Q: A phenylalanine sits on a loop of the target, a SnoaL-like domain-containing protein from Pseudomonadota, at the site where a 78-residue minibinder is modelled.

Target sequence: MIDEDRLSLTAELALQLADYWHDVDTNQGRGTGAFYTEDAVFHGQFASYEGRAKIEQFYAWRAAQGPRVSVHAFTNFRAARSGDDRAEATNFLTLYAADGVKALRSHVPVTISLATDRYRRVDGRWLCEYRRFEHWFESDTPITNPKLDDQA

Starting binder: SRRRERRYRLLRILQELFREKAREQGKDLASDVKFTKDELVAAVRKADPDISDEDLAEGLEVLAEDDDGNYKLDFDDF

Here is the predicted structure of the unmutated complex.
């Protein structure tokens, strides 16, 4: 039996997540700040960003590195309310990404991660306050890191 | 290039060192742990005994240093 409150929550949060990754993949993440609380924490496998400002700085930095193609495909989305103004969601995130201009040659996903998101309702909108990625699969795809790139 | 390949190799070593320390401390993610500088230098030299001082110093540049002088990784691919 489908819980209608959970169904409605799931649809709303999945749409929001799709809008978020659409902005990242097609708009260089310029709109990502609108999805987060000011104090949000973004926990990647190897790096964390504390606060909306740091998250925005990461995407701005990524955009400044030159042309890049990414597709963030999420699957198995699950959401549930964890309080009156709180919700949690999980999904598996499959990342395809490489430097260059589309269309690029296909490759295996860079990563497949378990994503865990926590939301707080603020002024009638769900904002992400916590986003965590744990790598379940990694590939040998080269990592784009300016600290490791050759410098003159 | 050979320099790019050496730097990618060092990054993979660093990622594994941070992952191992996380497991030892019961943490879920490599981003949850830090090293002191002395701990990190010792761990890298154990993992790559032939690393030059110059390559090691360049490797520390991929890391974030906090106010207490501890190091963590500051890059993931999203």

How do the two meet?

A: That residue is target F46, contacted by the binder's first helix and its loops around positions 30 and 76. The first helix also reaches the target's tail. All structures and outcomes here are computed, with none checked by experiment. Each candidate carries swaps in the binder and is compared with the template, the best design so far.

Q: Would the R3Y, R7F, R19A candidate outcompete the starting template?

A: No, it is predicted to lose badly. Binder R3 lay against target D150, R7 hydrogen-bonded to the tail's backbone, and R19 paired with target E138. The replacements lack that charge and no reliable pose emerges, though no single swap can be blamed.

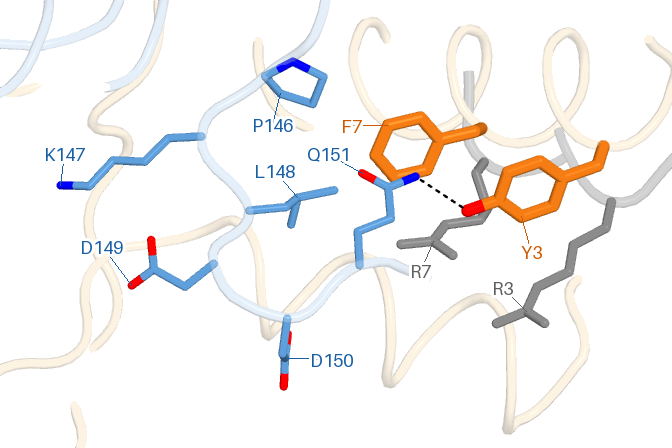
R7F and R3Y near target K147, L148, D149 and D150, with old side chains gray, new ones orange and target residues blue. Only one of the repeated predictions is pictured each time, with dashes for its possible hydrogen bonds; the text goes by what most predictions agree on, which may be fewer bonds.

Q: Is E61T with F78H worth pursuing?

A: Not for binding, which is predicted to be unchanged. Binder E61 only grazed the target. H78 gives up phenylalanine's contact with target F58 but keeps F42 and F133, and its backbone bonds to target H72. Another flat ring seems tolerable here.

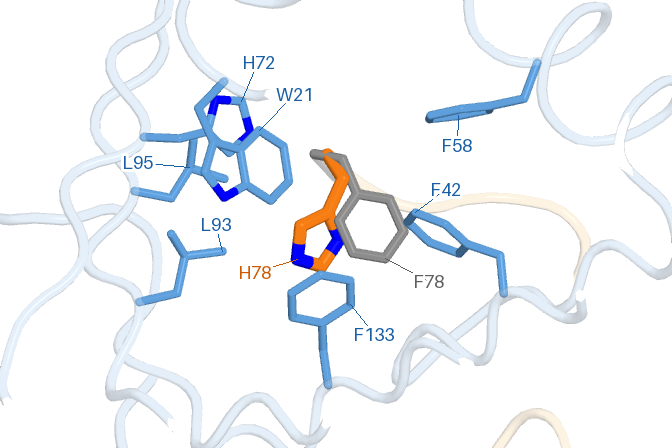
F78H among target F42, F58, H72 and F133.

Q: Could S1H with D77F weaken the interaction?

A: Yes, the prediction is weaker binding. Binder S1 hardly met the target, whereas D77 formed salt bridges with target R62 and R68. Phenylalanine cannot, which may be why the pose becomes uncertain.

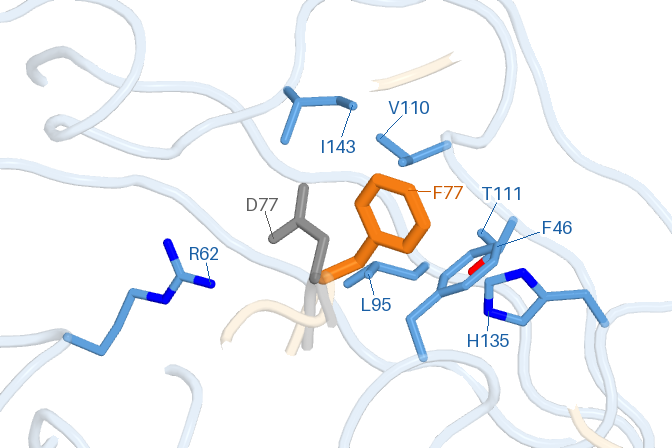
D77F near target R62, L95, T111 and H135.

Q: Is the L29K, D77W candidate going to bind worse?

A: Yes, far worse in the model, with no dependable pose. Binder L29 rested on target Q45, R132 and E134. Lysine may put unwelcome charge near that arginine, while tryptophan removes the salt bridges of binder D77.

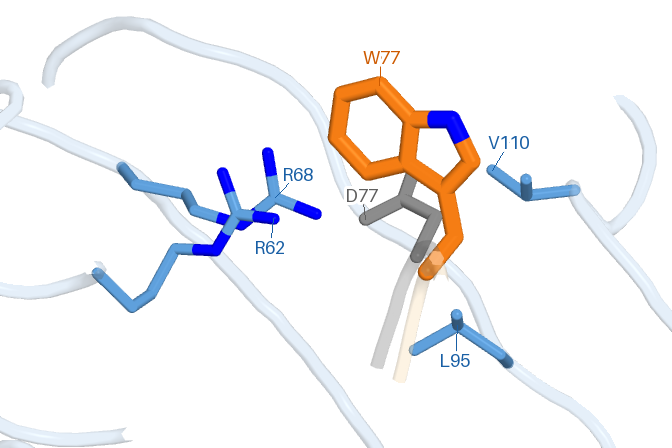
D77W near target R62, R68, L95 and V110.

Q: Would V62L with D76P beat the template?

A: Yes, it is predicted to, and becomes the template. Binder L62 leans on target K147 as valine did. P76 trades aspartate's hydrogen bonds to the target backbone for packing on A47, F58 and W61, and binder F75 gains a backbone bond with target F46. Proline plausibly suits this aromatic surface and stiffens the loop, although binder D77 loses its bridge to target R62.

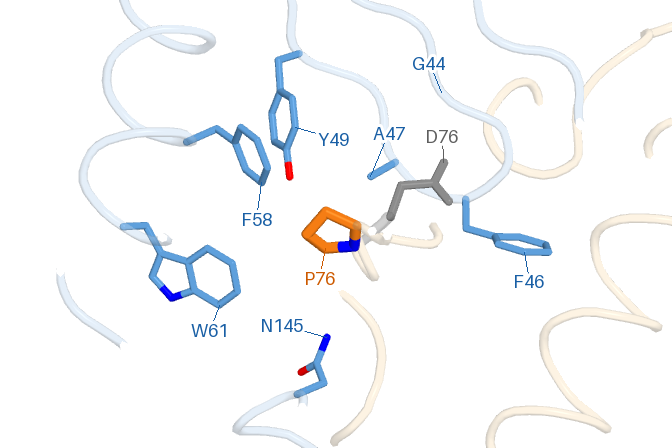
D76P beside target F46, A47, F58 and W61.

Q: Is Q15K with R19S worth pursuing?

A: Yes, it is expected to bind better, and both swaps carry forward. Binder K15 keeps glutamine's contact with target F46. S19 only brushes that ring and loses arginine's bridge to target E138. Binder F78 picks up target G44, but the contacts don't really explain the gain.

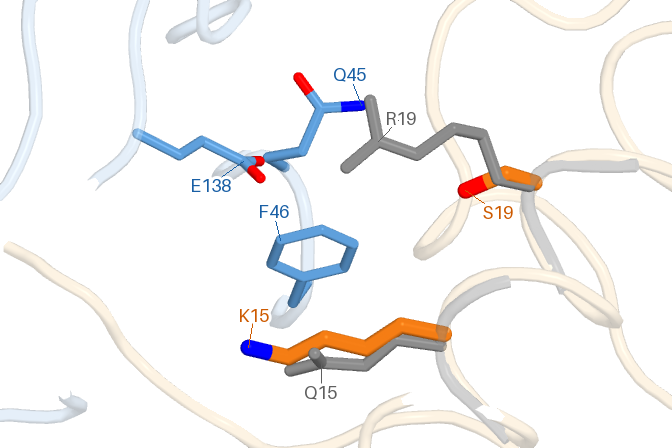
R19S and Q15K near target Q45, F46 and E138.

Q: Could L29V with D32Y weaken the interaction?

A: Yes, it likely does. Of target H43, Q45 and E134, the shorter binder V29 reaches only H43. Y32 replaces aspartate's hydrogen bond to that histidine with packing, and bonds to target E50. Binder S31 loses its bonds to the target backbone and D28 its bridge to target R132, suggesting a dislodged loop.

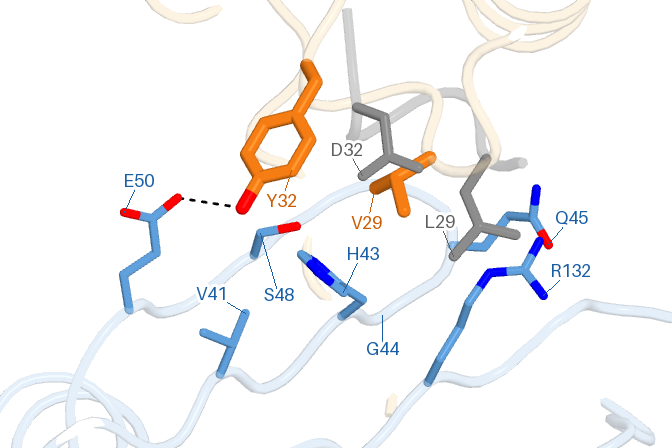
L29V and D32Y near target H43, Q45, E50 and R132.

Q: Is Y8N with D77E going to bind worse?

A: Yes, by prediction. Binder Y8 covered target P142 and L148, while asparagine scarcely reaches L148. At binder position 77, aspartate made only glancing contacts in this template. Glutamate meets target H135 but comes close to E138, where like charges may repel.

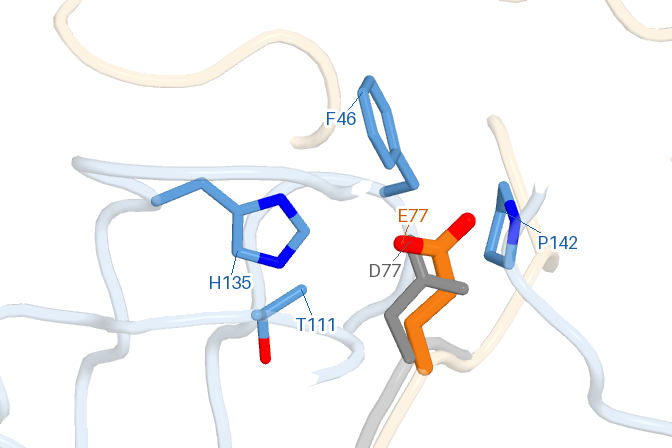
D77E near target F46, T111 and H135.

Q: Would S31V with E61S outcompete the template?

A: No, it is expected to lose by a wide margin. Binder V31 keeps the backbone bond with target Q45 but loses serine's bond to G44, and binder D32 lets go of target H43. Binder position 61 grazes target K147 either way. These modest changes hardly explain so large a drop.

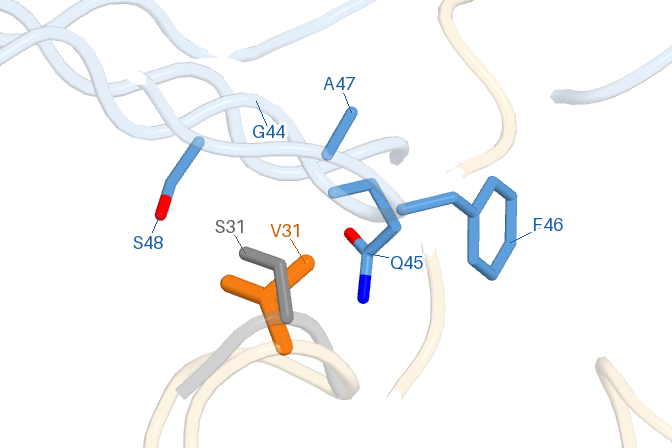
S31V beside target G44, Q45, F46 and A47.

Q: Is R4N with K15F worth pursuing?

A: No, predicted binding is far worse. Binder R4 lay on target L148 and paired with D149, while binder K15 rested on target F46. Lost charge or added bulk could matter, but without a trustworthy pose the cause stays open.

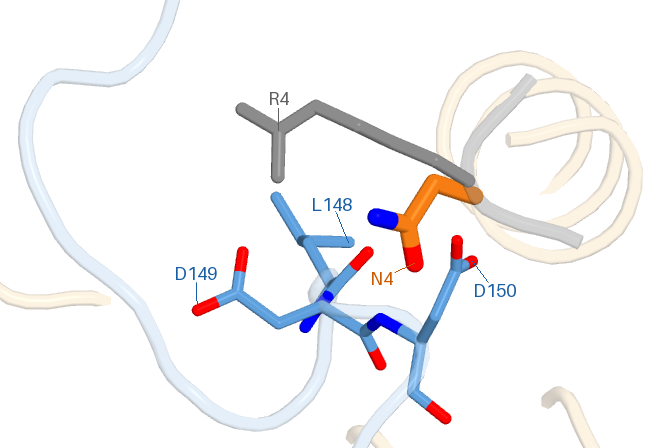
R4N, laid onto the earlier design's pose, near target L148, D149 and D150.

Q: Could E61A with L73P weaken the interaction?

A: Unlikely; the model has it strengthening, so this becomes the template. Binder A61 still only skims target K147. P73 sits on target F46 as leucine did, and binder F75 now joins it there. Proline may hold the loop in a shape that fits the ring, though its share is not isolated.

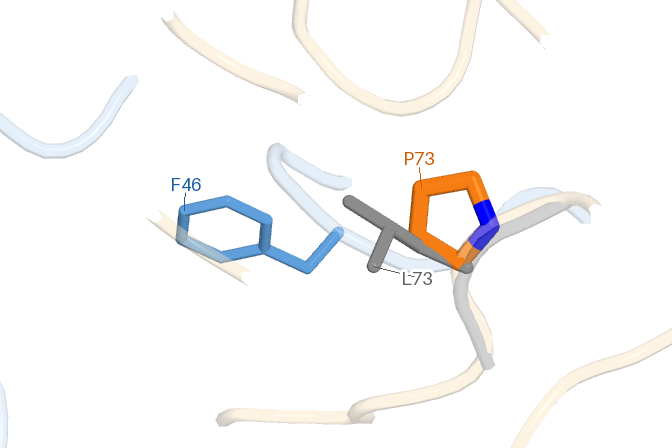
L73P beside target F46.

Q: Is the Y8N, L11I, D74N candidate going to bind worse?

A: No, better in the prediction, and all three are kept. Binder positions 8 and 11 give up their hold on target P142, I143 and L148. N74 loses aspartate's links to target Y49 and K147 but retains the backbone bond with F46, and binder P76 gains one to target R62. The gain is hard to explain from mostly lost contacts, but those tail contacts appear dispensable. Y8N also featured in a losing candidate, so its effect cannot be read from either alone.

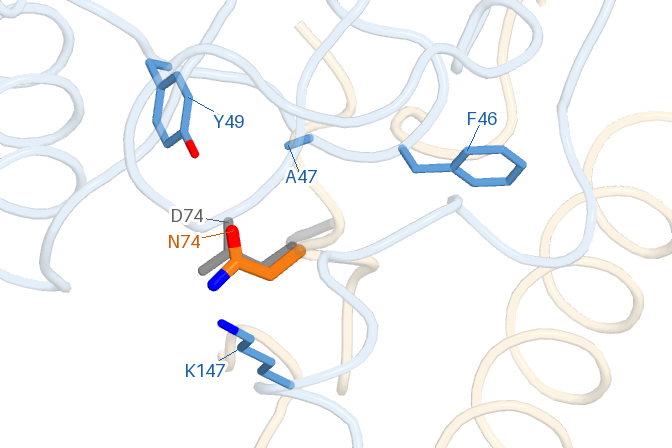
D74N near target F46, A47, Y49 and K147.

Q: Would R4I with A30V beat the template?

A: No, it would probably lose. Binder I4 presses on target D149, which arginine by now only brushed. V30 touches target F46 as alanine did, but binder L29 loses target Q45 and E134, and binder S31 its bond to target G44. The branched valine may crowd this loop.

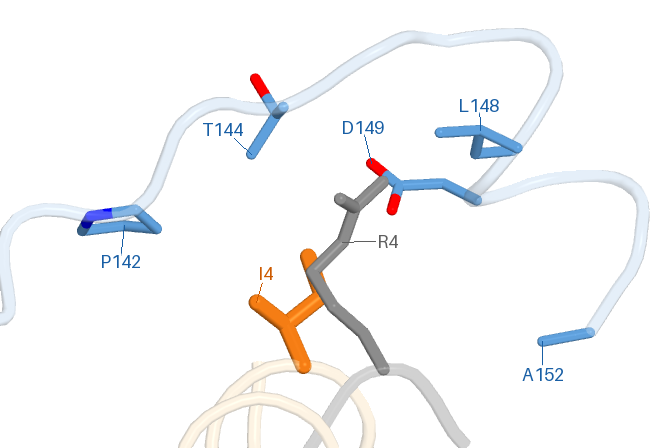
R4I near target L148, D149 and A152.

Q: Is the R2E, R4K, S31V candidate worth pursuing?

A: Not for binding, which is modelled as about the same. Binder position 2 stays clear of the target, and position 4 loses its faint contact. V31 again drops the bond to target G44, but now also packs on H43 and S48, perhaps compensating. Valine here is therefore not always costly.

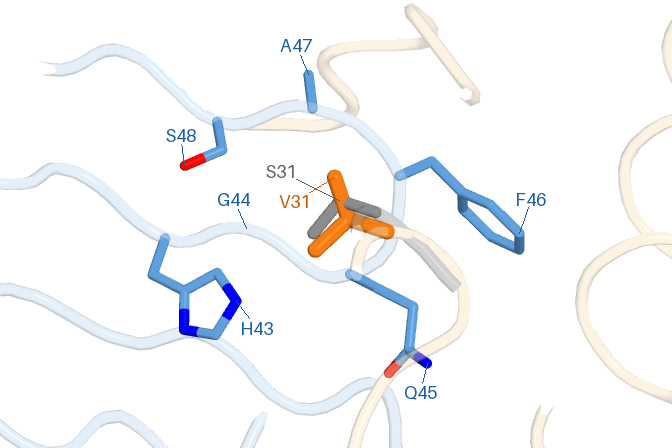
S31V beside target H43, Q45, F46, A47 and S48.

Q: Could R4K with K27A weaken the interaction?

A: Unlikely; it should stay similar. Binder K4 brushes target D150 instead of D149 and A152, and binder position 27 has no lasting contact before or after. Neither seems to bear much load.

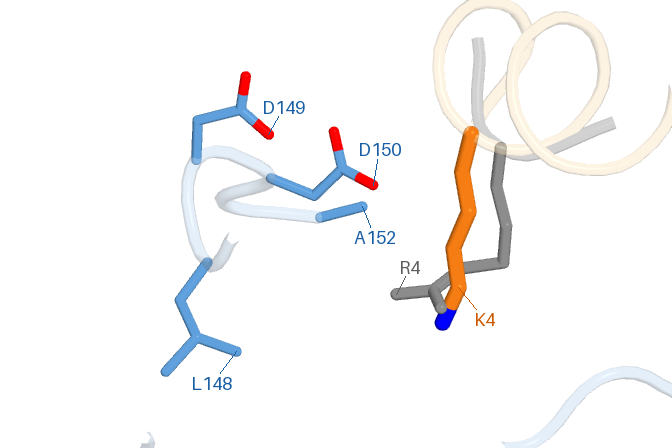
R4K near target D149, D150 and A152.

Q: Is N74Y with D77L going to bind worse?

A: Yes, that is the prediction. Binder Y74 keeps the backbone bond with target F46 and adds packing on A47, Y49 and P146. L77 leaves target H135 for V110. The extra contact brings no benefit, perhaps because leucine suits this partly polar spot less than aspartate.

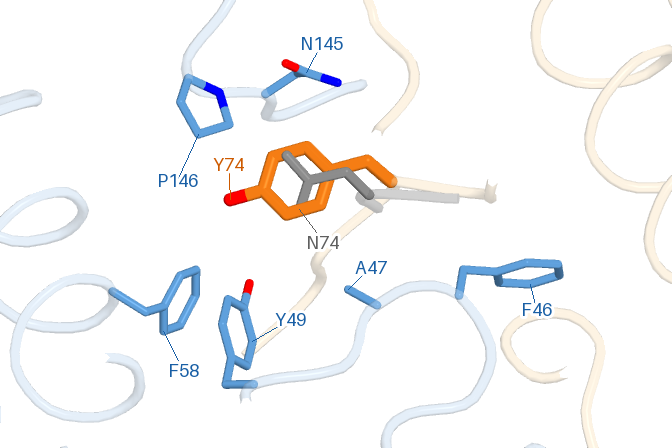
N74Y near target F46, A47, Y49 and P146.

Q: Would the R4N, S19F, F78L candidate outcompete the template?

A: No, it is predicted to lose. Binder N4 gains a hydrogen bond to target D149, and F19 packs on target Q45 and F46, beyond serine's light touch. L78 keeps target F42 and R62 but exchanges A47, Y49 and F58 for F133. Leucine may fill this aromatic pocket less well than a ring, though the other swaps could contribute.

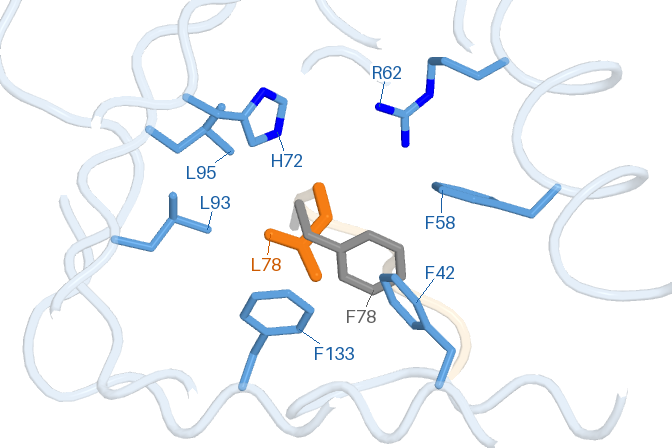
F78L among target F42, F58, R62 and F133.

Q: Which design comes out best overall?

A: The template carrying Y8N, L11I, Q15K, R19S, E61A, V62L, L73P, D74N and D76P. It is predicted to bind far better than the start, with a confidently modelled interface.

Final binder: SRRRERRNRLIRILKELFSEKAREQGKDLASDVKFTKDELVAAVRKADPDISDEDLAEGLALLAEDDDGNYKPNFPDF

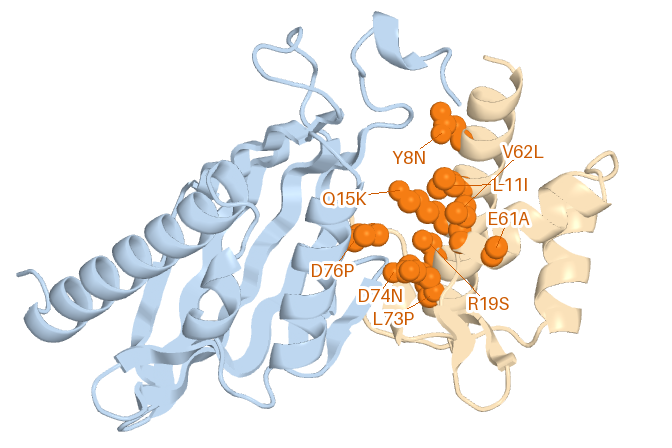
The whole final complex, with the target pale blue, the binder pale orange and side chains that differ from the start as orange spheres.

Q: What does this target want from a binder?

A: The predictions favor surrounding target F46, with binder K15, A30, S31, P73 and F75 against it and backbone bonds from binder positions 74 and 75. They favor proline at binder position 76 against target F58, and a ring at 78 in the pocket lined by target F42. In the binder's other contact loop, they favor D28 paired with target R132, leucine at 29, a small residue at 30, and D32 bonded to target H43. Serine at binder position 31 is the safer choice.

They disfavor larger residues in place of binder D77, and swaps that loosen the loop around position 30, although these always came with other changes. The final design has no firm contacts with the target's tail, and adding contacts does not by itself improve predicted binding.